A nanobody against the helical face of an ANTAR domain-containing protein

A valine on a helix near the target's N-terminus sits in the middle of this site, within reach of all three CDRs of the starting nanobody. The target is an ANTAR domain-containing protein from Promicromonosporaceae, and the sequence shown may be just one domain of it. The structures here are computed, and so is every stated effect on binding, with nothing measured at the bench.

Target: MVDPNLLSRLVGMLTTLEREIPLAEGVCRACARAFGARGGALTFAPMTLEQMTVTTGDETTQRMEDLQEVLGEGPGLLAFSRERAVATVVGSQASSIEFPDFPAFASGAATSGLSAAVVAAPLRLERRPLGVLTLYQEADRAPLRPDAAQQLADTASTILLSSSTPVEQWWPDDGRRHRAIGMVMAQLGATAGDALAVLRARALAGSCTLRSVIDDVLHRRTDFGSDDDS

Starting nanobody: QVQLVESGGGLVQAGGTLKLSCAASGSLSSLNELAWYRQAPGKQRELVASIFSNEIINYADSVKGRFTISKDNAENTLYLRMNSLKPEDTAVYYCKAVNIGATGIPAYWGQGTQVTVSS

This is the structural model for those sequences.
Amino acid sequence: MVDPNLLSRLVGMLTTLEREIPLAEGVCRACARAFGARGGALTFAPMTLEQMTVTTGDETTQRMEDLQEVLGEGPGLLAFSRERAVATVVGSQASSIEFPDFPAFASGAATSGLSAAVVAAPLRLERRPLGVLTLYQEADRAPLRPDAAQQLADTASTILLSSSTPVEQWWPDDGRRHRAIGMVMAQLGATAGDALAVLRARALAGSCTLRSVIDDVLHRRTDFGSDDDS
Amino acid sequence: QVQLVESGGGLVQAGGTLKLSCAASGSLSSLNELAWYRQAPGKQRELVASIFSNEIINYADSVKGRFTISKDNAENTLYLRMNSLKPEDTAVYYCKAVNIGATGIPAYWGQGTQVTVSS
Repeated sequence: MVDPNLLSRLVGMLTTLEREIPLAEGVCRACARAFGARGGALTFAPMTLEQMTVTTGDETTQRMEDLQEVLGEGPGLLAFSRERAVATVVGSQASSIEFPDFPAFASGAATSGLSAAVVAAPLRLERRPLGVLTLYQEADRAPLRPDAAQQLADTASTILLSSSTPVEQWWPDDGRRHRAIGMVMAQLGATAGDALAVLRARALAGSCTLRSVIDDVLHRRTDFGSDDDS
Repeated sequence: QVQLVESGGGLVQAGGTLKLSCAASGSLSSLNELAWYRQAPGKQRELVASIFSNEIINYADSVKGRFTISKDNAENTLYLRMNSLKPEDTAVYYCKAVNIGATGIPAYWGQGTQVTVSS
């Protein structure tokens, strides 16, 4: 059940934003602000060809999201797949801490010098989630508040679903991901899904982000026809 | 592009009833949130009641149980029925509408109607 007061507050916040901001970005900003988060991310259709993510806040947030995307694991992806909120603390101080649900993400965050308290909550619908809202806080001893994050995610879902426009219009549309996938499909004679898997594998092998590999493909700085798997 | 015009304000004694109307120049059914706000002298504008397109209704604590928000899509009119009025309800009442689109979230406001509750 969506809290009517929270719904009115978030819609009010949205009406104060600049008019050219995509709906998903505005919703993400409003949720992060209402939670008091250092940053946040709103992801539609995680780990699919149609995945779209907006982020707000700081560089740590962006790097945490990039890491989850490359590794295919993390608190946001776990919350989405379990259809339940996930709350955790990651960072270099957690060297002895066990993370059985996302060990590569926890290790990657630590070796990259990233630390945060992370609370992720699915954008719940009747049958399955639309996506996931992920909120980042300082890694210190502040309460994680998964129930509050879930209330924000439910409210975000209500706002998004009330829009009269198609879902693909809620997000920034630069076409970069699709163009890179298309270029790899042409070079390899591969399906779109296989092309995306190749891009992710290149990012993992090179210890870089999917965005960086996409940029290299678009600027023709890399070629899959002559490349050995590194 | 939606114009909103409030009416129905006036002077009323404490304990009385008023019904405010807000006529819209466009279809109310295409709007995602409709609301009444009020502003008393020297105070900030505050939410009184709102109705969202999926029928979620919100009331300020100070008016809960006394005020009722409703809409008539056929007449393109938003209403606020105010019962058991108190001097503290004295304010200019504004109608607000919000359209949730792909970019930008425009809000439209009416000019306001004065409600004065005498003790």

Residues are numbered sequentially along each chain, not by an antibody scheme. The valine is target V11, met by binder E33 in CDR1, F52 in CDR2 and V98 in CDR3. CDR2 covers the target's N-terminal stretch, including P4, L7 and S8, while CDR3 runs past target L14 and T15 to the loop holding I21 and L23. Each step edits the template, meaning the best design so far, and is compared with it.

Step 1 combines S50N in CDR2 with I100L in CDR3, and ranks far worse. In the template, binder S50 hydrogen-bonds to target S8, while binder I100 rests against target L23 and S163 and bonds to S163 through its backbone. The variant cannot be placed on the target with confidence, so there are no new contacts to read. Asparagine may be too long for the serine's bond, or leucine may branch in the wrong place, but the step cannot separate the two.

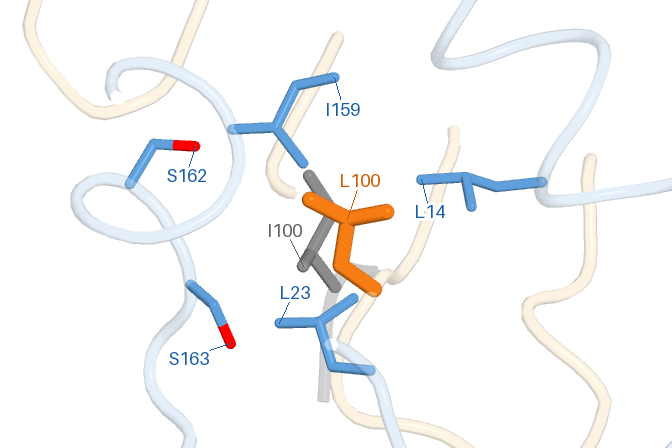
I100L is shown with target L14, L23, I159, S162 and S163, with the old side chain gray, the new one orange and the target's residues blue. Only one of the repeated predictions is pictured each time, with dashes for its possible hydrogen bonds; the text goes by what most predictions agree on, which may be fewer bonds.

Step 2 makes E33Y in CDR1, for a large predicted loss. Binder E33 lies against target V11, presumably using the nonpolar stem of its side chain. With tyrosine, the model finds no reliable arrangement of the complex. A rigid ring may not fit where the slimmer, flexible glutamate does, although the missing charge could also matter.

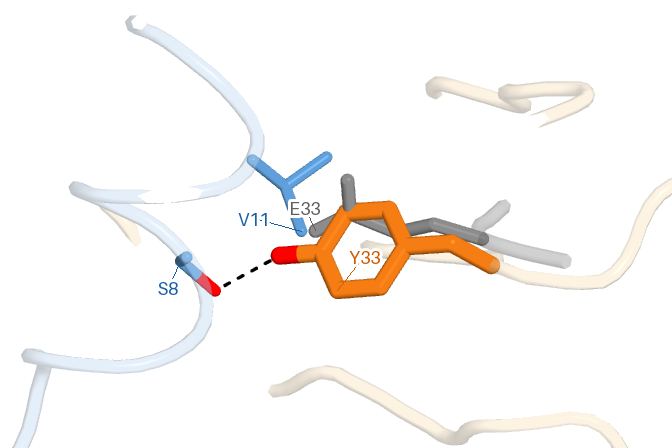
E33Y is shown beside target S8 and V11.

In step 3, A107Y in CDR3 ranks far worse. The methyl group of binder A107 sits against target T15, and with tyrosine in its place the binding mode becomes uncertain. An alanine already touching a helix may leave little room for anything larger, so crowding is a plausible cause.

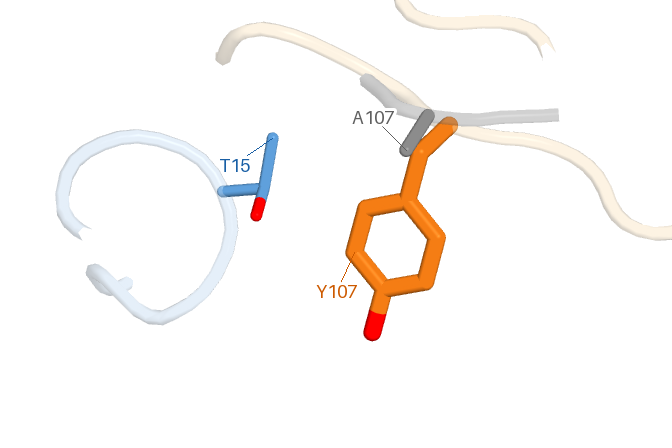
A107Y is shown next to target T15.

Step 4, F52T in CDR2, brings a large predicted loss. The ring of binder F52 spans two target helices, touching L7 and V11 on one and T158 and S162 on the other. The threonine variant has no dependable placement. A short, partly polar side chain probably cannot bridge that gap or cover its nonpolar surface.

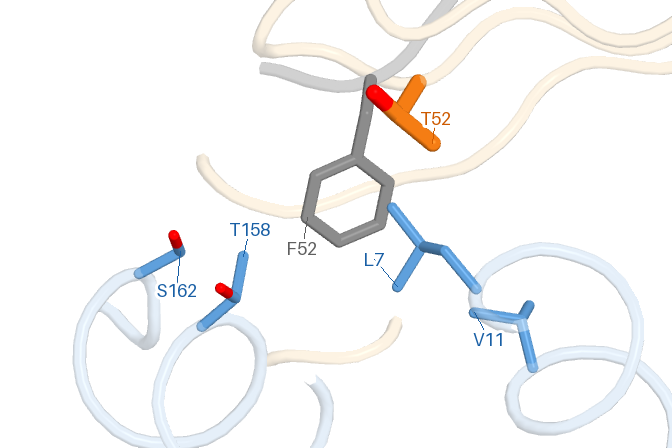
F52T is shown among target L7, V11, T158 and S162.

Step 5 pairs N58D in CDR2 with T103S in CDR3, and the design ranks worse. Binder N58 leans on target P4 and hydrogen-bonds to target S8, and aspartate keeps the bond but gives up the proline. Binder T103 rests on target I21, whereas serine, a methyl group smaller, only grazes the loop from E20 to P22. Binder E33 gains a bond to target S8, but binder I56 loses touch with target V2 and P4. Thinner nonpolar contact may explain the result, though neither edit is tested alone.

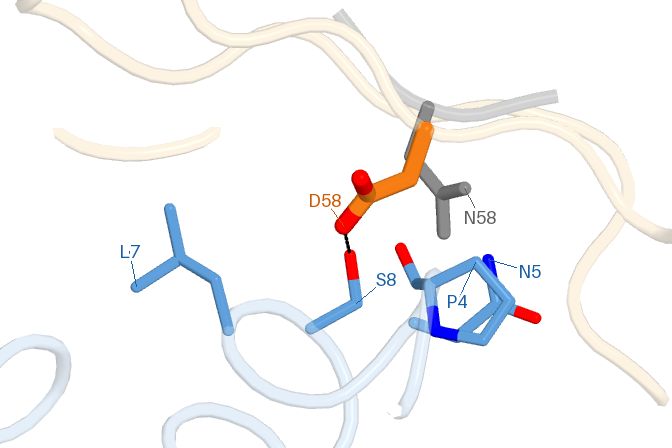
N58D is shown with target P4, N5, L7 and S8.

Step 6 makes I105S in CDR3, for a predicted gain. Binder I105 touches target L14 and T15, and serine keeps only L14. Nearby, binder I100 no longer rests against target S163, nor binder T103 against target I21. These lost contacts do not explain the improvement. Perhaps a smaller, polar residue lets the loop settle more comfortably. I105S is carried into the template.

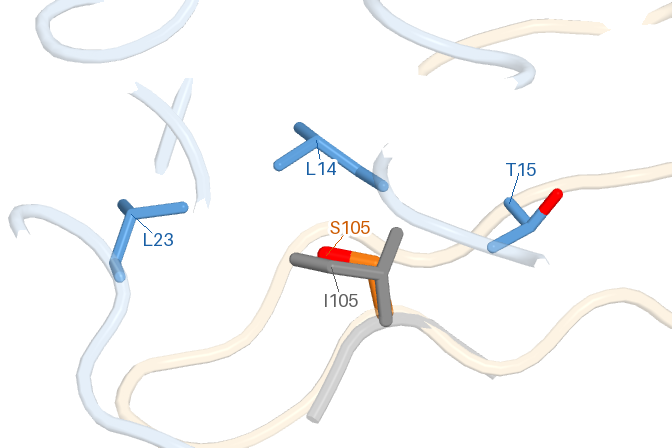
I105S is shown near target L14, T15 and L23.

With A102G in CDR3, step 7 ranks far worse. Binder A102 makes a backbone-to-backbone hydrogen bond with target L23 and nestles against target T165 and Q169. The glycine variant yields no trustworthy model of the complex. Glycine can still form backbone bonds, so the likelier costs are the missing methyl group and a floppier loop that holds the bonding geometry less well.

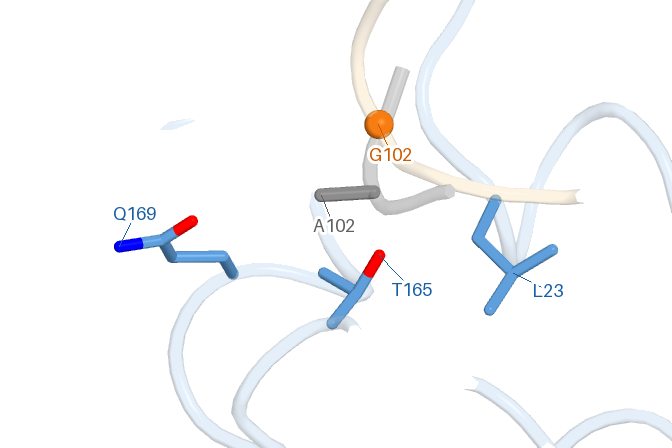
A102G is shown with target L23, T165 and Q169.

Step 8 joins F52L in CDR2 to G104L in CDR3, and the result is a large predicted loss. Binder F52 still bridges the target's helices in the template. Binder G104, whose backbone bonds to target I21 in the starting design, now just brushes target E20 and I21. How the variant would sit is unresolved. Leucine at 52 may cover too little surface, in keeping with the threonine result, or leucine at 104 may crowd the target loop. Either edit could be responsible.

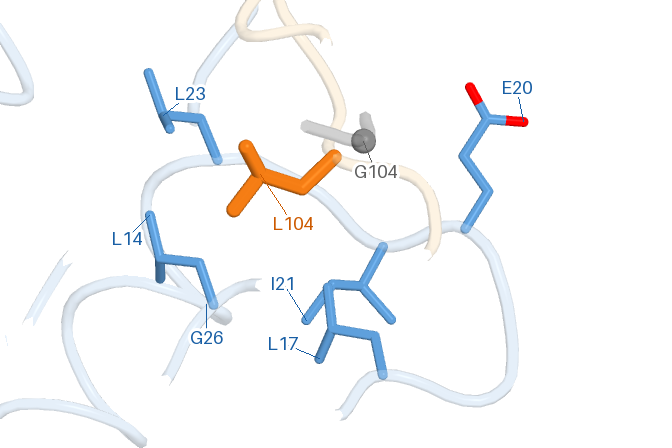
G104L is shown with target residues including L14, E20, I21 and L23.

Step 9 introduces S53T in CDR2 and T103R in CDR3, and ranks better. Binder position 53 only skims target S162, whether it is serine or threonine. At binder position 103, threonine has little hold on the target loop from E20 to P22, while arginine lies along target P22 and hydrogen-bonds to the backbone of target Q169 and W171. Its long stem suits a proline ring, and its guanidinium tip can donate to exposed carbonyls. Arginine is thus the likelier contributor, but no variant isolates it. Both edits enter the template.

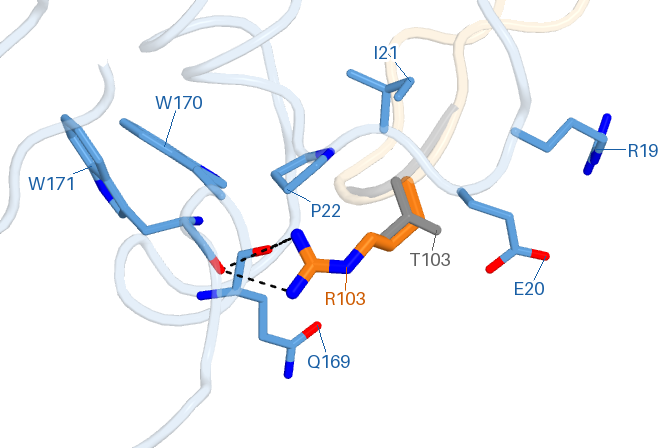
T103R is shown with target residues including P22, Q169, W170 and W171.

A change to CDR3, I100F, makes step 10 rank far worse. Binder I100 now sits against target L23 and I159. Phenylalanine keeps these and also reaches target V11 and L14, and binder K96 gains a hydrogen bond to target T15. However, binder A102 lets go of target T165, binder R103 loses its bond to the backbone of target W171, and binder S105 leaves target L14. The ring seems to win its own contacts by displacing the rest of the loop.

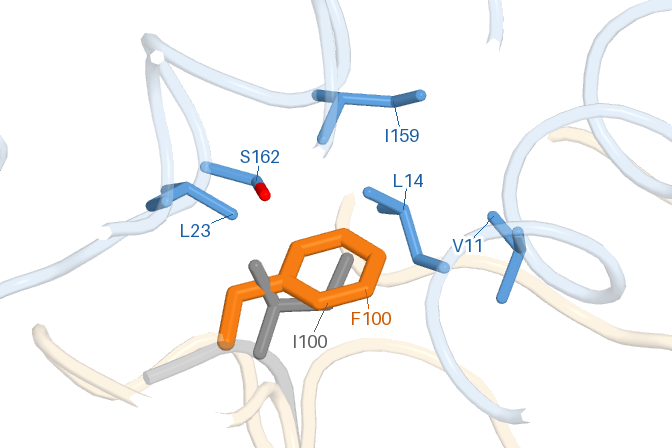
I100F is shown among target V11, L14, L23, I159 and S162.

Step 11 tries P106Y in CDR3, with essentially no predicted change. Binder P106 has no consistent contact with the target, whereas tyrosine lies against target R19, a common pairing for an aromatic ring. Binder I100 also picks up target V11, and binder S105 picks up target T15. The added contacts bring no clear benefit, possibly because losing proline's rigidity offsets them. The template keeps P106.

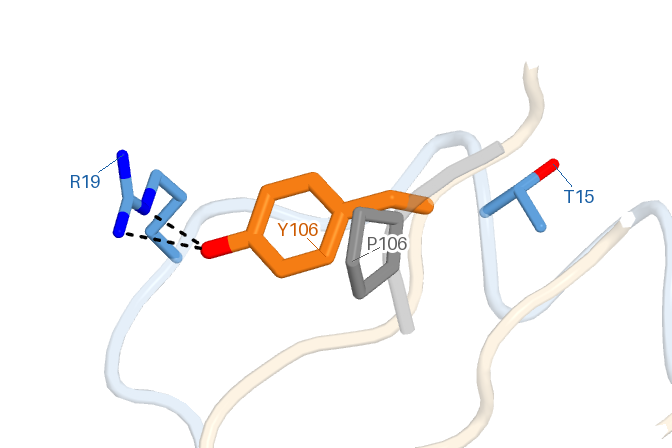
P106Y is shown beside target T15 and R19.

For step 12, N58L in CDR2 and R103P in CDR3 together give a large predicted loss. Leucine at binder position 58 keeps the asparagine's contacts with target P4 and N5 but cannot hydrogen-bond to S8. Proline at binder position 103 touches target E20, giving up P22 and the bonds to the backbone of Q169 and W171. The nanobody shifts on the target: binder S50 loses its bond to target S8, binder F52 slides from target T158 and S162 toward S8, and binder I100 meets target V11. Removing polar anchors at both ends of the interface plausibly allows the drift, though each edit's share is unknown.

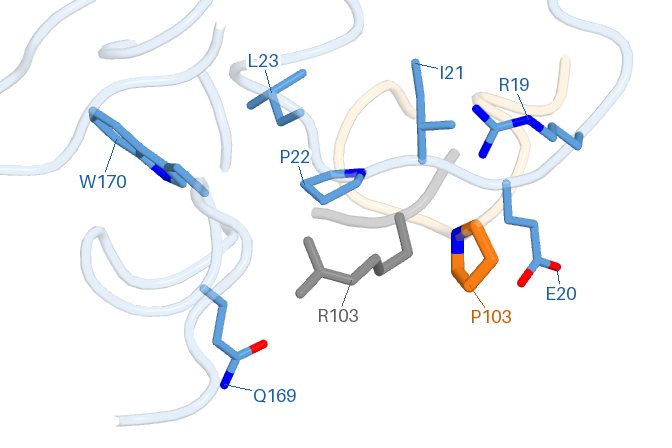
R103P is shown with target residues including E20, P22, Q169 and W170.

Step 13 applies E33Y to the current template, and it ranks far worse. Binder E33 still lies against target V11, and the tyrosine variant again has no credible placement. Seeing this in two backgrounds suggests a local mismatch in CDR1 that the adopted edits do not relieve.

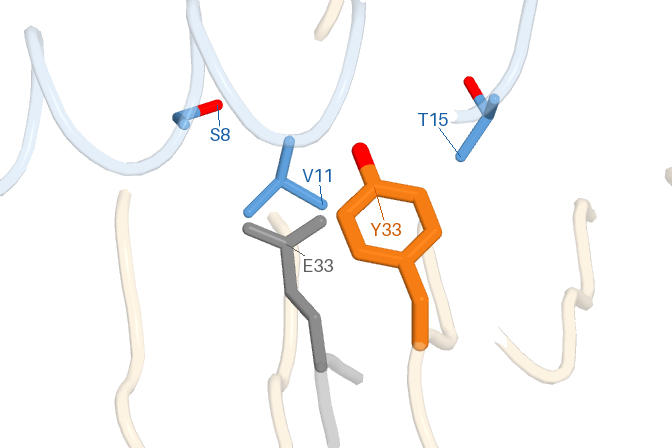
E33Y is shown near target S8, V11 and T15.

Step 14, I57T in CDR2, ranks about level with the template. Binder position 57 makes only glancing contact with target P4, as either isoleucine or threonine. The side chain probably contributes little to the interface, which would explain why a more polar one is tolerated. The template keeps I57.

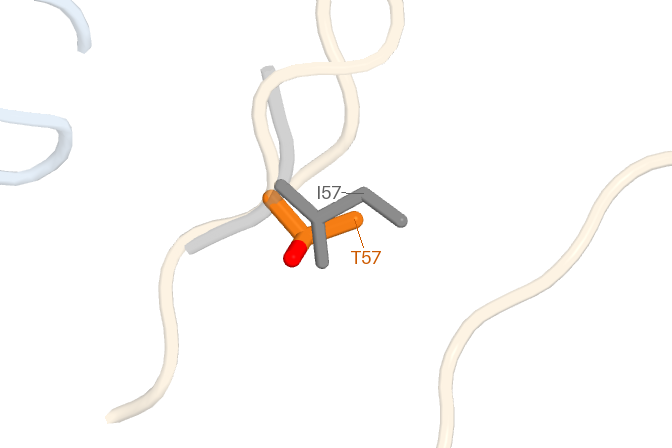
I57T is shown alone, with no target residue close enough to be drawn.

The best design overall is the one from step 9, carrying S53T, T103R and I105S. It ranks far better than the starting nanobody, and its interface is predicted with confidence.

Final nanobody: QVQLVESGGGLVQAGGTLKLSCAASGSLSSLNELAWYRQAPGKQRELVASIFTNEIINYADSVKGRFTISKDNAENTLYLRMNSLKPEDTAVYYCKAVNIGARGSPAYWGQGTQVTVSS

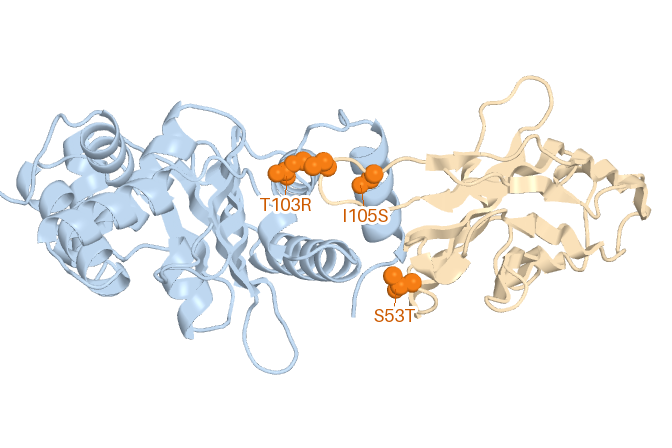
The whole final complex is shown with the target pale blue, the binder pale orange and the side chains that differ from the start as orange spheres.

On the helical face, the predictions favor an aromatic residue at binder position 52, bridging target L7 and V11 to T158, I159 and S162. They favor glutamate over tyrosine at binder position 33, and keeping binder S50 and N58 as polar partners for target S8, although those two are only changed alongside other edits. Binder N32, I56 and V98 also contact the target but are untested.

In CDR3, the predictions favor isoleucine at 100 against target L23 and I159, alanine at 102 where the backbone pairs with target L23, and small residues at 105 and 107 along target L14 and T15. A long hydrogen-bond donor at 103, reaching the backbone of target Q169 and W171, appears useful, with the caveat that it arrives together with S53T. Binder positions 57 and 106 tolerate the edits tried. The changes to avoid are aromatic rings at binder positions 33, 100 and 107, shrinking F52 or A102, and extra contacts that cost CDR3 its existing hold.